The binder covered a surface made up of a helical face and the neighbouring strand and loop residues of the target, a putative Se/S carrier protein-like domain-containing protein from Mahella. It was a 94-residue minibinder that met this surface mainly through four strands. All structures and binding outcomes here were predicted by computer, and none was measured.

Target sequence: MMDRVVVVRSRQQAFALENYLFSRGIKAAIASTPVGLGKGCSLSLWFYAKDTSLVASAIKALGIEIIGIYQKDNLNRWFKVSY

Starting binder sequence: NGYKVSYTEKVVIIDGKEVLLFVNLRVREDSPTEAEARVVVENLNDGELKLVTVDIDPNLPKDVEFEFEGSLYRATIRKVGDTFEADLEQLSPN

Structure prediction before any mutation:
Amino acid sequence: MMDRVVVVRSRQQAFALENYLFSRGIKAAIASTPVGLGKGCSLSLWFYAKDTSLVASAIKALGIEIIGIYQKDNLNRWFKVSY
Amino acid sequence: NGYKVSYTEKVVIIDGKEVLLFVNLRVREDSPTEAEARVVVENLNDGELKLVTVDIDPNLPKDVEFEFEGSLYRATIRKVGDTFEADLEQLSPN
């Protein structure tokens, strides 16, 4: 399951990131930002944790400034992850 | 890398609320009758949103119907020159 989310600053950022990953065969989805993350854009990019280094490289390559990457913990709380 | 990406957005007043319509269109360059439309509607008053993805031929008009917040909506996507336009209407009251 996609258990990590990039919280972006605009819809354009979310789709730009998704398109970049799509062109490289990296699976990701645009979907609602989790309710517990009441910051940034209402759309976020969801992805698999195993792809975090690839997603981080995409963010850098696109030169976009995001709010953060987040993951759900064992208690269903979202926490910010390093990338 | 094999795709042309464009988008459009507008705010429409429907039943007294501000609804953002955002449409992202991803067209295959080697098969330009094949595109993926990503249609987002967002109620700007409460932040609820819905994303609908549909495969379309971008050279033909397309109606995309979906339920959002208990009402039926239609997004219309049509080619205009080298770009596209999108419109949103409510088909049933909430």

The target's helical face presented Arg11, Gln12, Phe15, Glu18, Asn19 and Phe22, a mixture of charged, polar and aromatic side chains. Beside it lay the strand residues Ile30, Ala31, Ser32 and Leu43 and the loop residue Ser42. Each trial made substitutions in the binder and was compared with the incumbent, the best design up to that point.

## Trial 1: position 51

The Leu51 to Tyr variant was predicted to bind less strongly than the starting design, which remained the incumbent. On the binder's fourth strand, leucine had rested against target Ile30. Tyrosine kept that contact and also reached target Phe15, but its bulk or polar hydroxyl may have suited this nonpolar patch poorly.

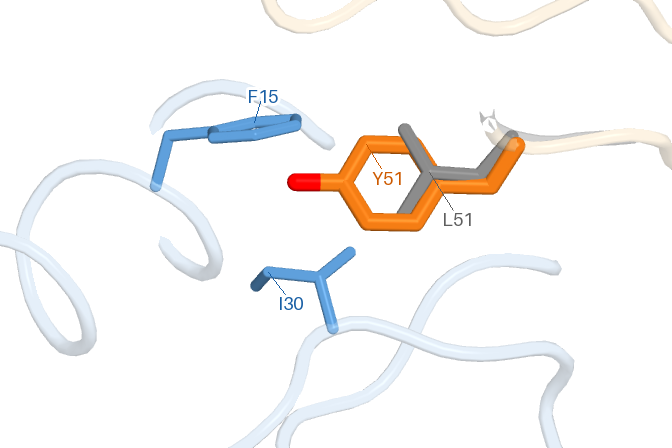
Binder Leu51 to Tyr near target Phe15 and Ile30, with the old side chain in gray, the new one in orange and target residues in blue. Only one of the repeated predictions is pictured each time, with dashes for its possible hydrogen bonds; only those that persist from model to model count as bonds in the text.

## Trial 2: position 7

With Tyr7 to His, the modelled complex seemed about as tightly bound, and the incumbent was kept. Like tyrosine, histidine at this first-strand position lay against target Gln12 and hydrogen-bonded to it, so a smaller polar ring apparently served the same purpose. Binder Arg38 lost its hydrogen bond to target Asn19 without evident cost.

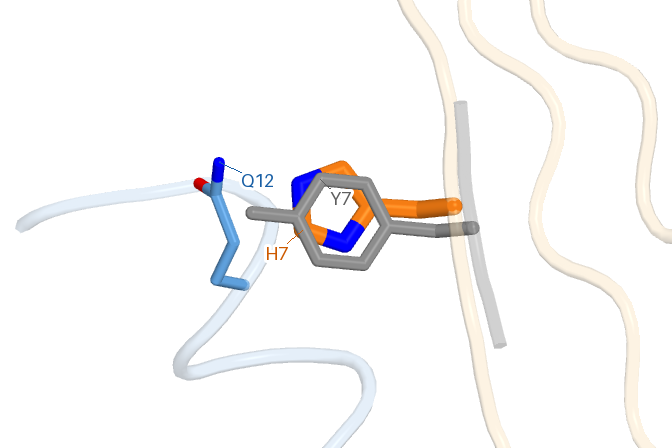
Binder Tyr7 to His beside target Gln12.

## Trial 3: positions 20 and 42

The form carrying Leu20 to Ile and Glu42 to Tyr was predicted to perform worse than the incumbent and was dropped. Isoleucine, on the second strand, preserved the contact with target Arg11. Tyrosine, on the third, still hydrogen-bonded to target Ser42 and touched target Leu43, but gave up glutamate's salt bridge to Arg11. Binder Tyr7 also parted from target Gln12, and binder Phe22 from Arg11. The lost charge pair was a plausible cause, although neither substitution was tested alone.

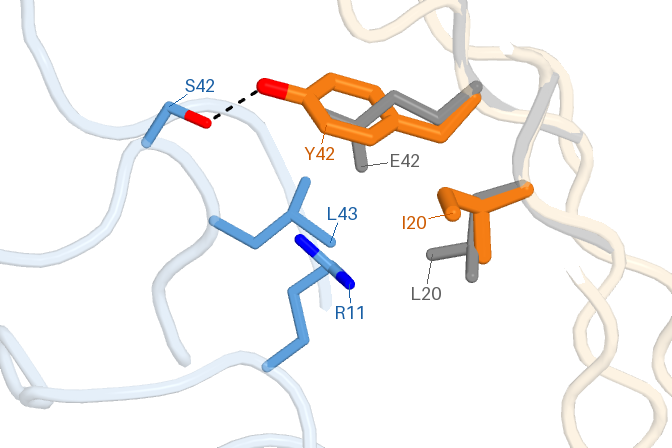
Binder Glu42 to Tyr and Leu20 to Ile with target Arg11, Ser42 and Leu43, the old binder overlaid on the new pose.

## Trial 4: positions 20 and 51

For Leu20 to Ile with Leu51 to Ile, predicted binding improved, and the pair became part of the incumbent. Binder Ile20 stayed against target Arg11, while binder Ile51 touched target Leu43 as well as Ile30. Binder Phe22 gained contact with target Gln12. Isoleucine branches close to the backbone and favors strands, which may have helped at either position.

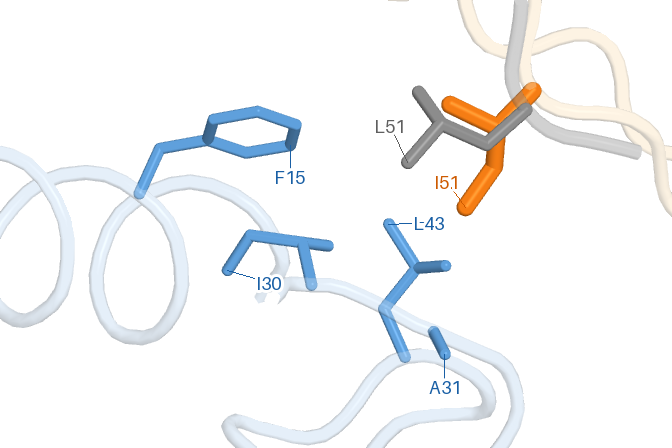
Binder Leu51 to Ile among target Phe15, Ile30, Ala31 and Leu43.

## Trial 5: positions 9 and 38

The variant combining Glu9 to Leu and Arg38 to Lys was computed to bind far less strongly and was discarded. It could not be placed reliably on the target. Binder Glu9, on the first strand, had formed a salt bridge with target Arg11, which leucine cannot do. Binder Arg38, on the third, had lain against target Phe15 while bonding to Glu18 and Asn19. Lysine keeps the charge but lacks arginine's broad guanidinium group, so either change could have mattered.

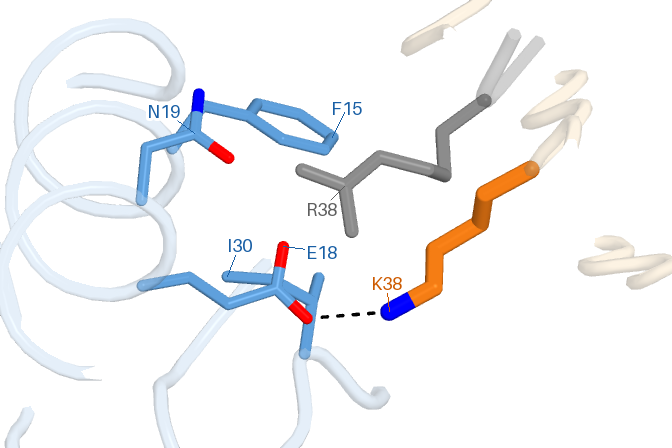
Binder Arg38 to Lys with target Phe15, Glu18, Asn19 and Ile30.

## Trial 6: position 26

With Arg26 to Asp, the complex seemed far more loosely bound in the prediction, and the incumbent stood. This second-strand arginine had made a salt bridge to target Glu18, hydrogen-bonded to target Asn19 and leaned on target Phe22. The variant's position on the target was uncertain, but a short, negative side chain would be expected to lose that reach and repel Glu18.

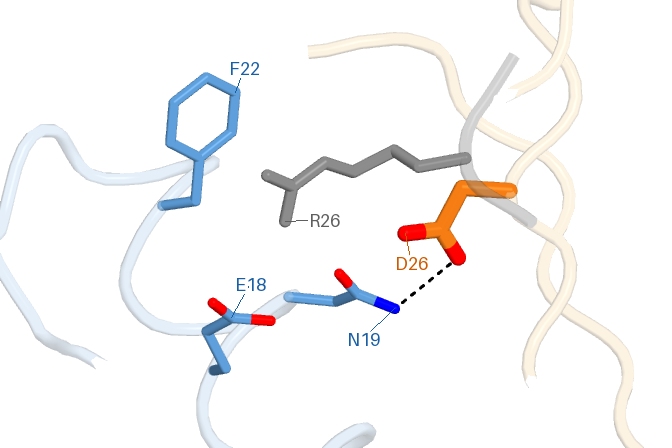
Binder Arg26 to Asp near target Glu18, Asn19 and Phe22.

## Trial 7: positions 5 and 9

The form with Val5 to Gly and Glu9 to Tyr performed far worse than the incumbent in the calculation and was set aside. No dependable binding arrangement emerged. Glycine removed the first-strand side chain that had touched target Asn19 and may have loosened the strand, while tyrosine removed a charge that had paired with target Arg11. Their effects could not be separated.

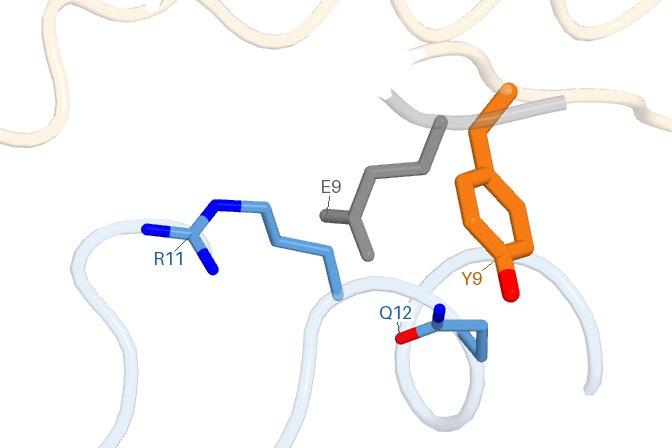
Binder Glu9 to Tyr near target Arg11 and Gln12.

## Trial 8: position 22

For binder Phe22 to Tyr, predicted binding deteriorated sharply, leaving the incumbent in place. The second-strand phenylalanine had touched target Arg11, Gln12 and Phe15. Tyrosine added a hydrogen bond to Arg11 but lost Gln12. Despite some gains elsewhere, including binder Leu49 against target Ser32, binder Arg38 and Val40 lost contact with target Phe15, and binder Ile51 with target Leu43. Accommodating the hydroxyl appeared to disturb the surrounding nonpolar packing.

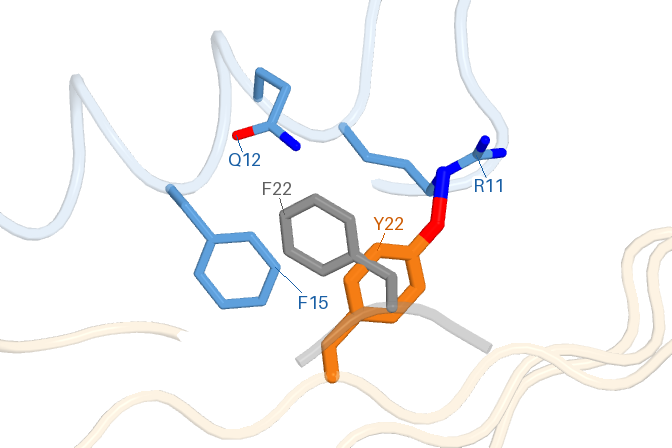
Binder Phe22 to Tyr with target Arg11, Gln12 and Phe15.

## Trial 9: positions 22 and 49

The variant with binder Phe22 to Leu and Leu49 to Glu was predicted to bind more strongly and became the incumbent. Leucine at position 22 retained target Arg11 and Phe15 but not Gln12, while binder Tyr7 gained contact with Arg11 and a hydrogen bond to the Gln12 backbone. Glutamate, on the fourth strand, kept target Leu43 and exchanged contact with target Ser42 for a hydrogen bond to Ser32. Binder Ile51 lost Leu43. This trial alone could not show which substitution helped.

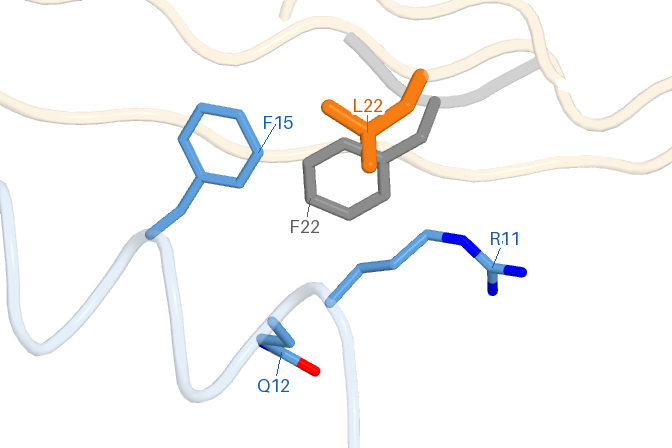
Binder Phe22 to Leu with target Arg11, Gln12 and Phe15.

## Trial 10: positions 7 and 20

With Tyr7 to Phe and Ile20 to Met, the modelled complex seemed much more loosely bound, and neither was adopted. Its geometry was too uncertain to assign contacts. Phenylalanine lacked the hydroxyl with which binder Tyr7 could bond to the target Gln12 backbone, and methionine put a more flexible chain where isoleucine had met target Arg11. Either might have been responsible.

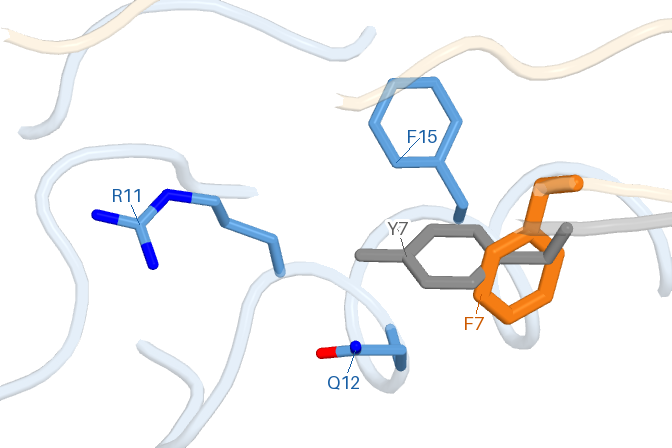
Binder Tyr7 to Phe near target Arg11, Gln12 and Phe15.

## Trial 11: position 49

The Glu49 to Leu form was predicted to outperform the incumbent and replaced it. The restored leucine gave up the hydrogen bond to target Ser32 and settled against target Ser42 and Leu43, suggesting that nonpolar packing was worth more here. The design now differed from that of trial 4 only by binder Phe22 to Leu, so that substitution was favorable in itself, perhaps because a smaller side chain fitted better beside target Phe15.

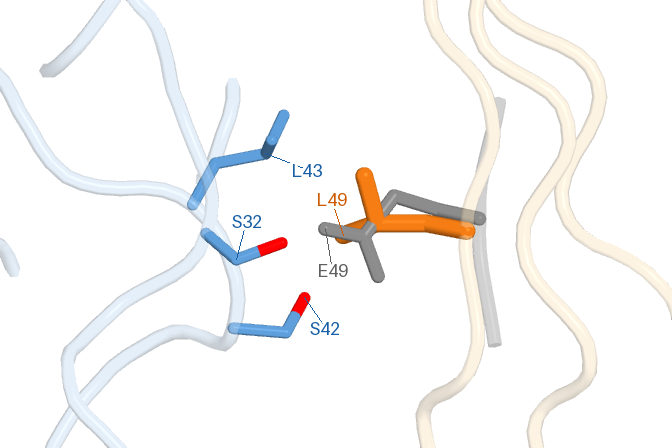
Binder Glu49 to Leu with target Ser32, Ser42 and Leu43.

## Trial 12: position 26

For Arg26 to Tyr, predicted binding fell steeply, and arginine was retained. The variant had no trustworthy placement on the target. An aromatic ring might in principle have suited target Phe22, but it could not replace the salt bridge to target Glu18. As with aspartate, the missing positive charge was a likely explanation.

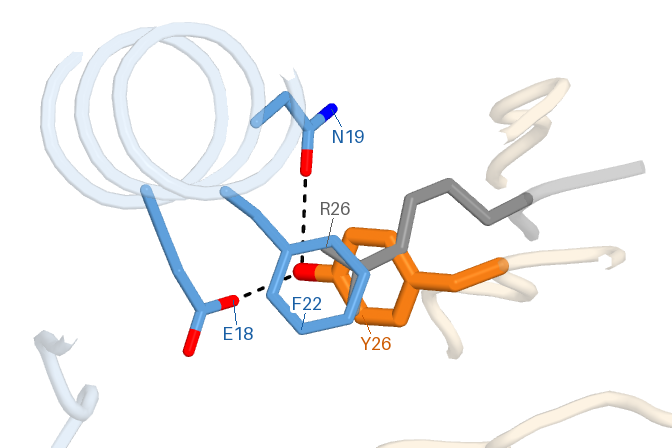
Binder Arg26 to Tyr near target Glu18, Asn19 and Phe22.

## Trial 13: positions 7 and 24

The variant carrying Tyr7 to Gln and Asn24 to Val was predicted to bind far less strongly and was rejected. Its binding mode was unresolved. Glutamine removed a ring that had touched target Arg11, Gln12 and Phe15. On the second strand, binder Asn24 had lain against Phe15 and hydrogen-bonded to target Asn19, a bond that a valine side chain cannot make. Both losses were plausible contributors.

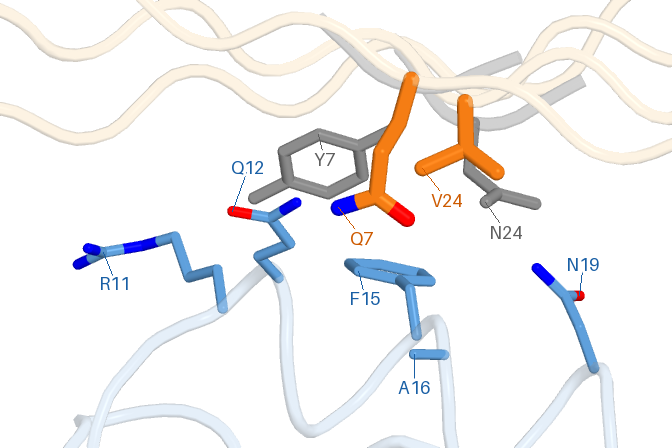
Binder Tyr7 to Gln and Asn24 to Val with target Arg11, Gln12, Phe15, Ala16 and Asn19.

## Trial 14: position 5

With Val5 to Ile, the modelled complex seemed more tightly bound, and this design became the incumbent. Both side chains rested against target Asn19, and the only other difference was that binder Tyr7 lost contact with target Arg11. The contacts did not explain the gain, although isoleucine's extra carbon may have filled the space more snugly.

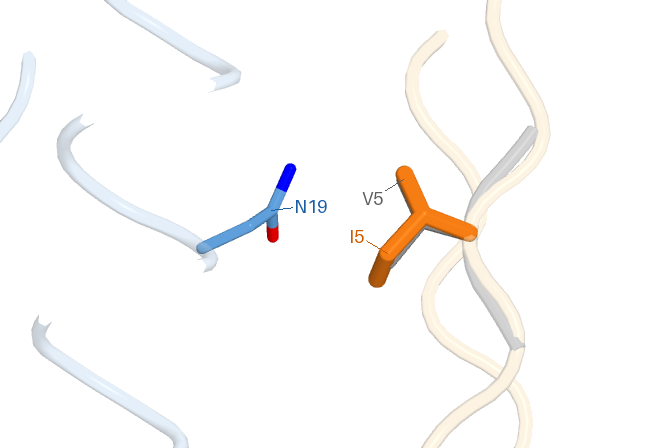
Binder Val5 to Ile beside target Asn19.

## Trial 15: positions 9 and 49

The form with Glu9 to Gln and Leu49 to Asn was predicted to perform worse than the incumbent and was not kept. Neutral glutamine only grazed target Arg11, where glutamate had made close contact and a salt bridge. Asparagine hydrogen-bonded to target Ser32 but left Ser42 and Leu43, resembling the trade made by glutamate at position 49. Either change could have contributed.

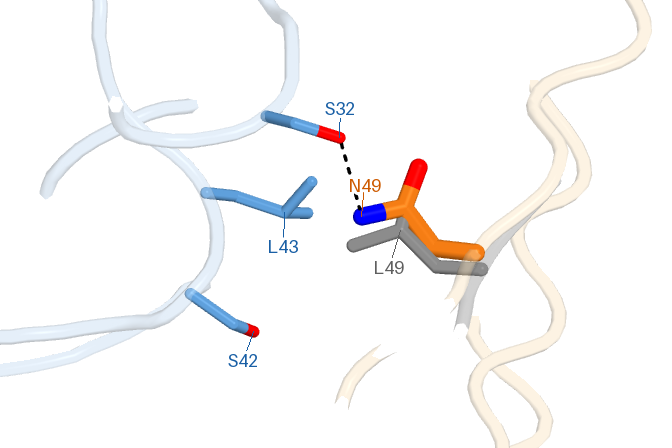
Binder Leu49 to Asn with target Ser32, Ser42 and Leu43.

## Trial 16: position 7

For Tyr7 to Trp, predicted binding deteriorated markedly, and tyrosine stayed. Tryptophan still touched target Gln12 but lost the hydrogen bond to its backbone and the contact with target Phe15. Binder Glu9 also fitted less closely against target Arg11, and binder Asn24 lost its bond to target Asn19. Given that histidine had been tolerated earlier, the fused ring was probably too large or wrongly shaped.

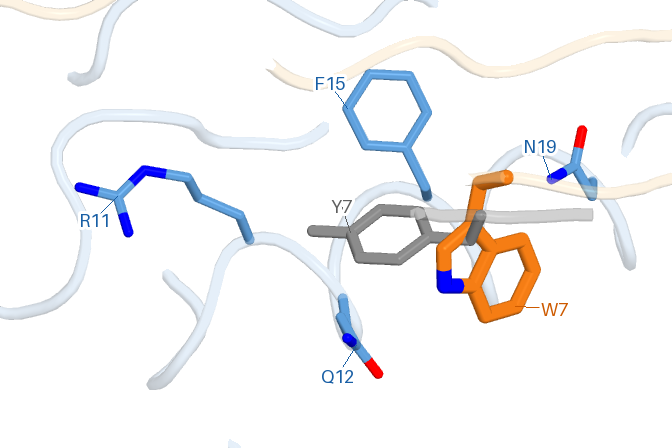
Binder Tyr7 to Trp with target Arg11, Gln12, Phe15 and Asn19.

## Trial 17: position 38

The Arg38 to Leu variant was computed to bind much less strongly and was discarded. Leucine kept contact with target Phe15 and reached target Ile30, but forfeited the salt bridge to Glu18 and the hydrogen bond to Asn19. Farther away, binder Tyr7 lost its bond to the target Gln12 backbone, and binder Glu9 separated from target Arg11. Arginine's polar interactions may therefore have helped hold the whole sheet in position.

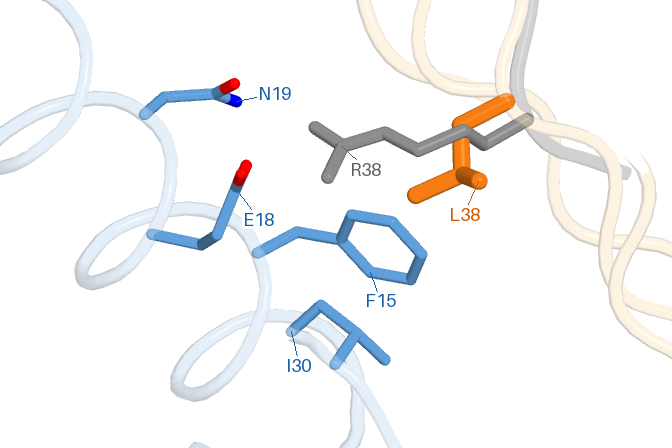
Binder Arg38 to Leu with target Phe15, Glu18, Asn19 and Ile30.

## Trial 18: positions 9 and 20

With Glu9 to Asp and Ile20 to Asn, the predicted complex seemed far more loosely bound, and the incumbent was unchanged. No credible docking was obtained. Both original residues had touched target Arg11. Aspartate preserved the charge with a shorter reach, and asparagine replaced a nonpolar neighbour with a polar one, but neither effect was isolated.

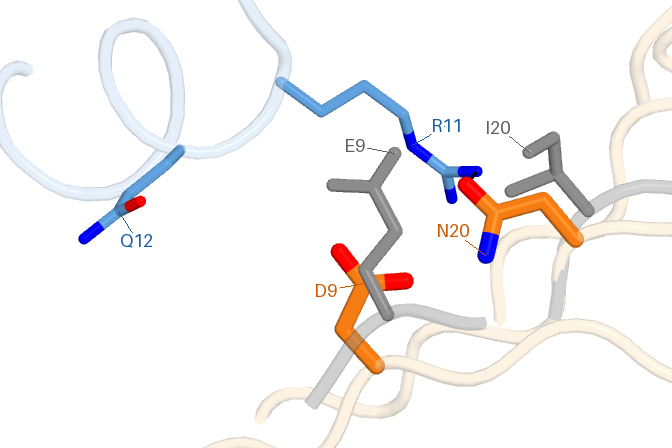
Binder Glu9 to Asp and Ile20 to Asn near target Arg11 and Gln12.

## Trial 19: position 26

The Arg26 to Met form performed far worse than the incumbent in the prediction and was dropped. Methionine only brushed target Asn19 and lost target Glu18 and Phe22. Binder Asn24 and Arg38 also lost their hydrogen bonds to Asn19, and binder Val40 left target Phe15. A long, flexible side chain apparently did not suffice without arginine's charged, hydrogen-bonding tip.

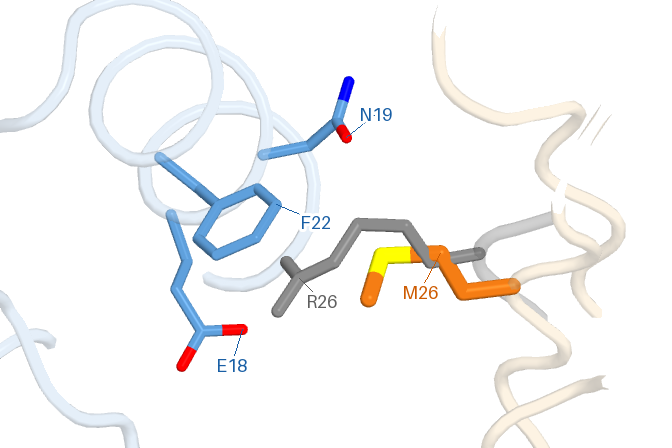
Binder Arg26 to Met with target Glu18, Asn19 and Phe22.

## What the predictions favored

The best design overall came from trial 14 and carried Val5 to Ile, Leu20 to Ile, Phe22 to Leu and Leu51 to Ile. It was predicted to bind far better than the starting design, with a confidently modelled interface.

Final binder sequence: NGYKISYTEKVVIIDGKEVILLVNLRVREDSPTEAEARVVVENLNDGELKIVTVDIDPNLPKDVEFEFEGSLYRATIRKVGDTFEADLEQLSPN

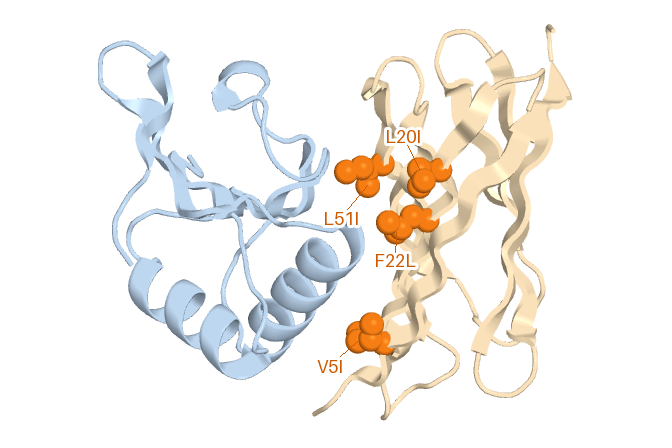
The whole final complex, with the target in pale blue, the binder in pale orange and side chains that differ from the start as orange spheres.

The predictions favored complementary charges at both ends of the target's helical face. Binder Arg26 and Arg38 engaged target Glu18 and Asn19, and every single substitution of either was very costly. Binder Glu9 and Glu42 paired with target Arg11. All variants replacing them ranked lower, although each included another substitution.

Between these charges, the predictions favored a modestly sized, hydrogen-bonding ring at binder position 7, tyrosine or histidine, facing target Gln12. Leucine was preferred at binder position 22, against target Arg11 and Phe15. Binder Asn24 and Val40 also covered Phe15, and binder Tyr3 covered target Phe22, but none of these was varied alone. Branched nonpolar side chains completed the favored interface: binder Ile5 against target Asn19, Ile20 against Arg11, Leu49 against Ser42 and Leu43, and Ile51 against Ile30.

The changes to avoid, by these predictions, were removing the interface charges, placing tryptophan at binder position 7 or tyrosine at 22 or 51, and trading the nonpolar packing at 49 for a hydrogen bond to target Ser32.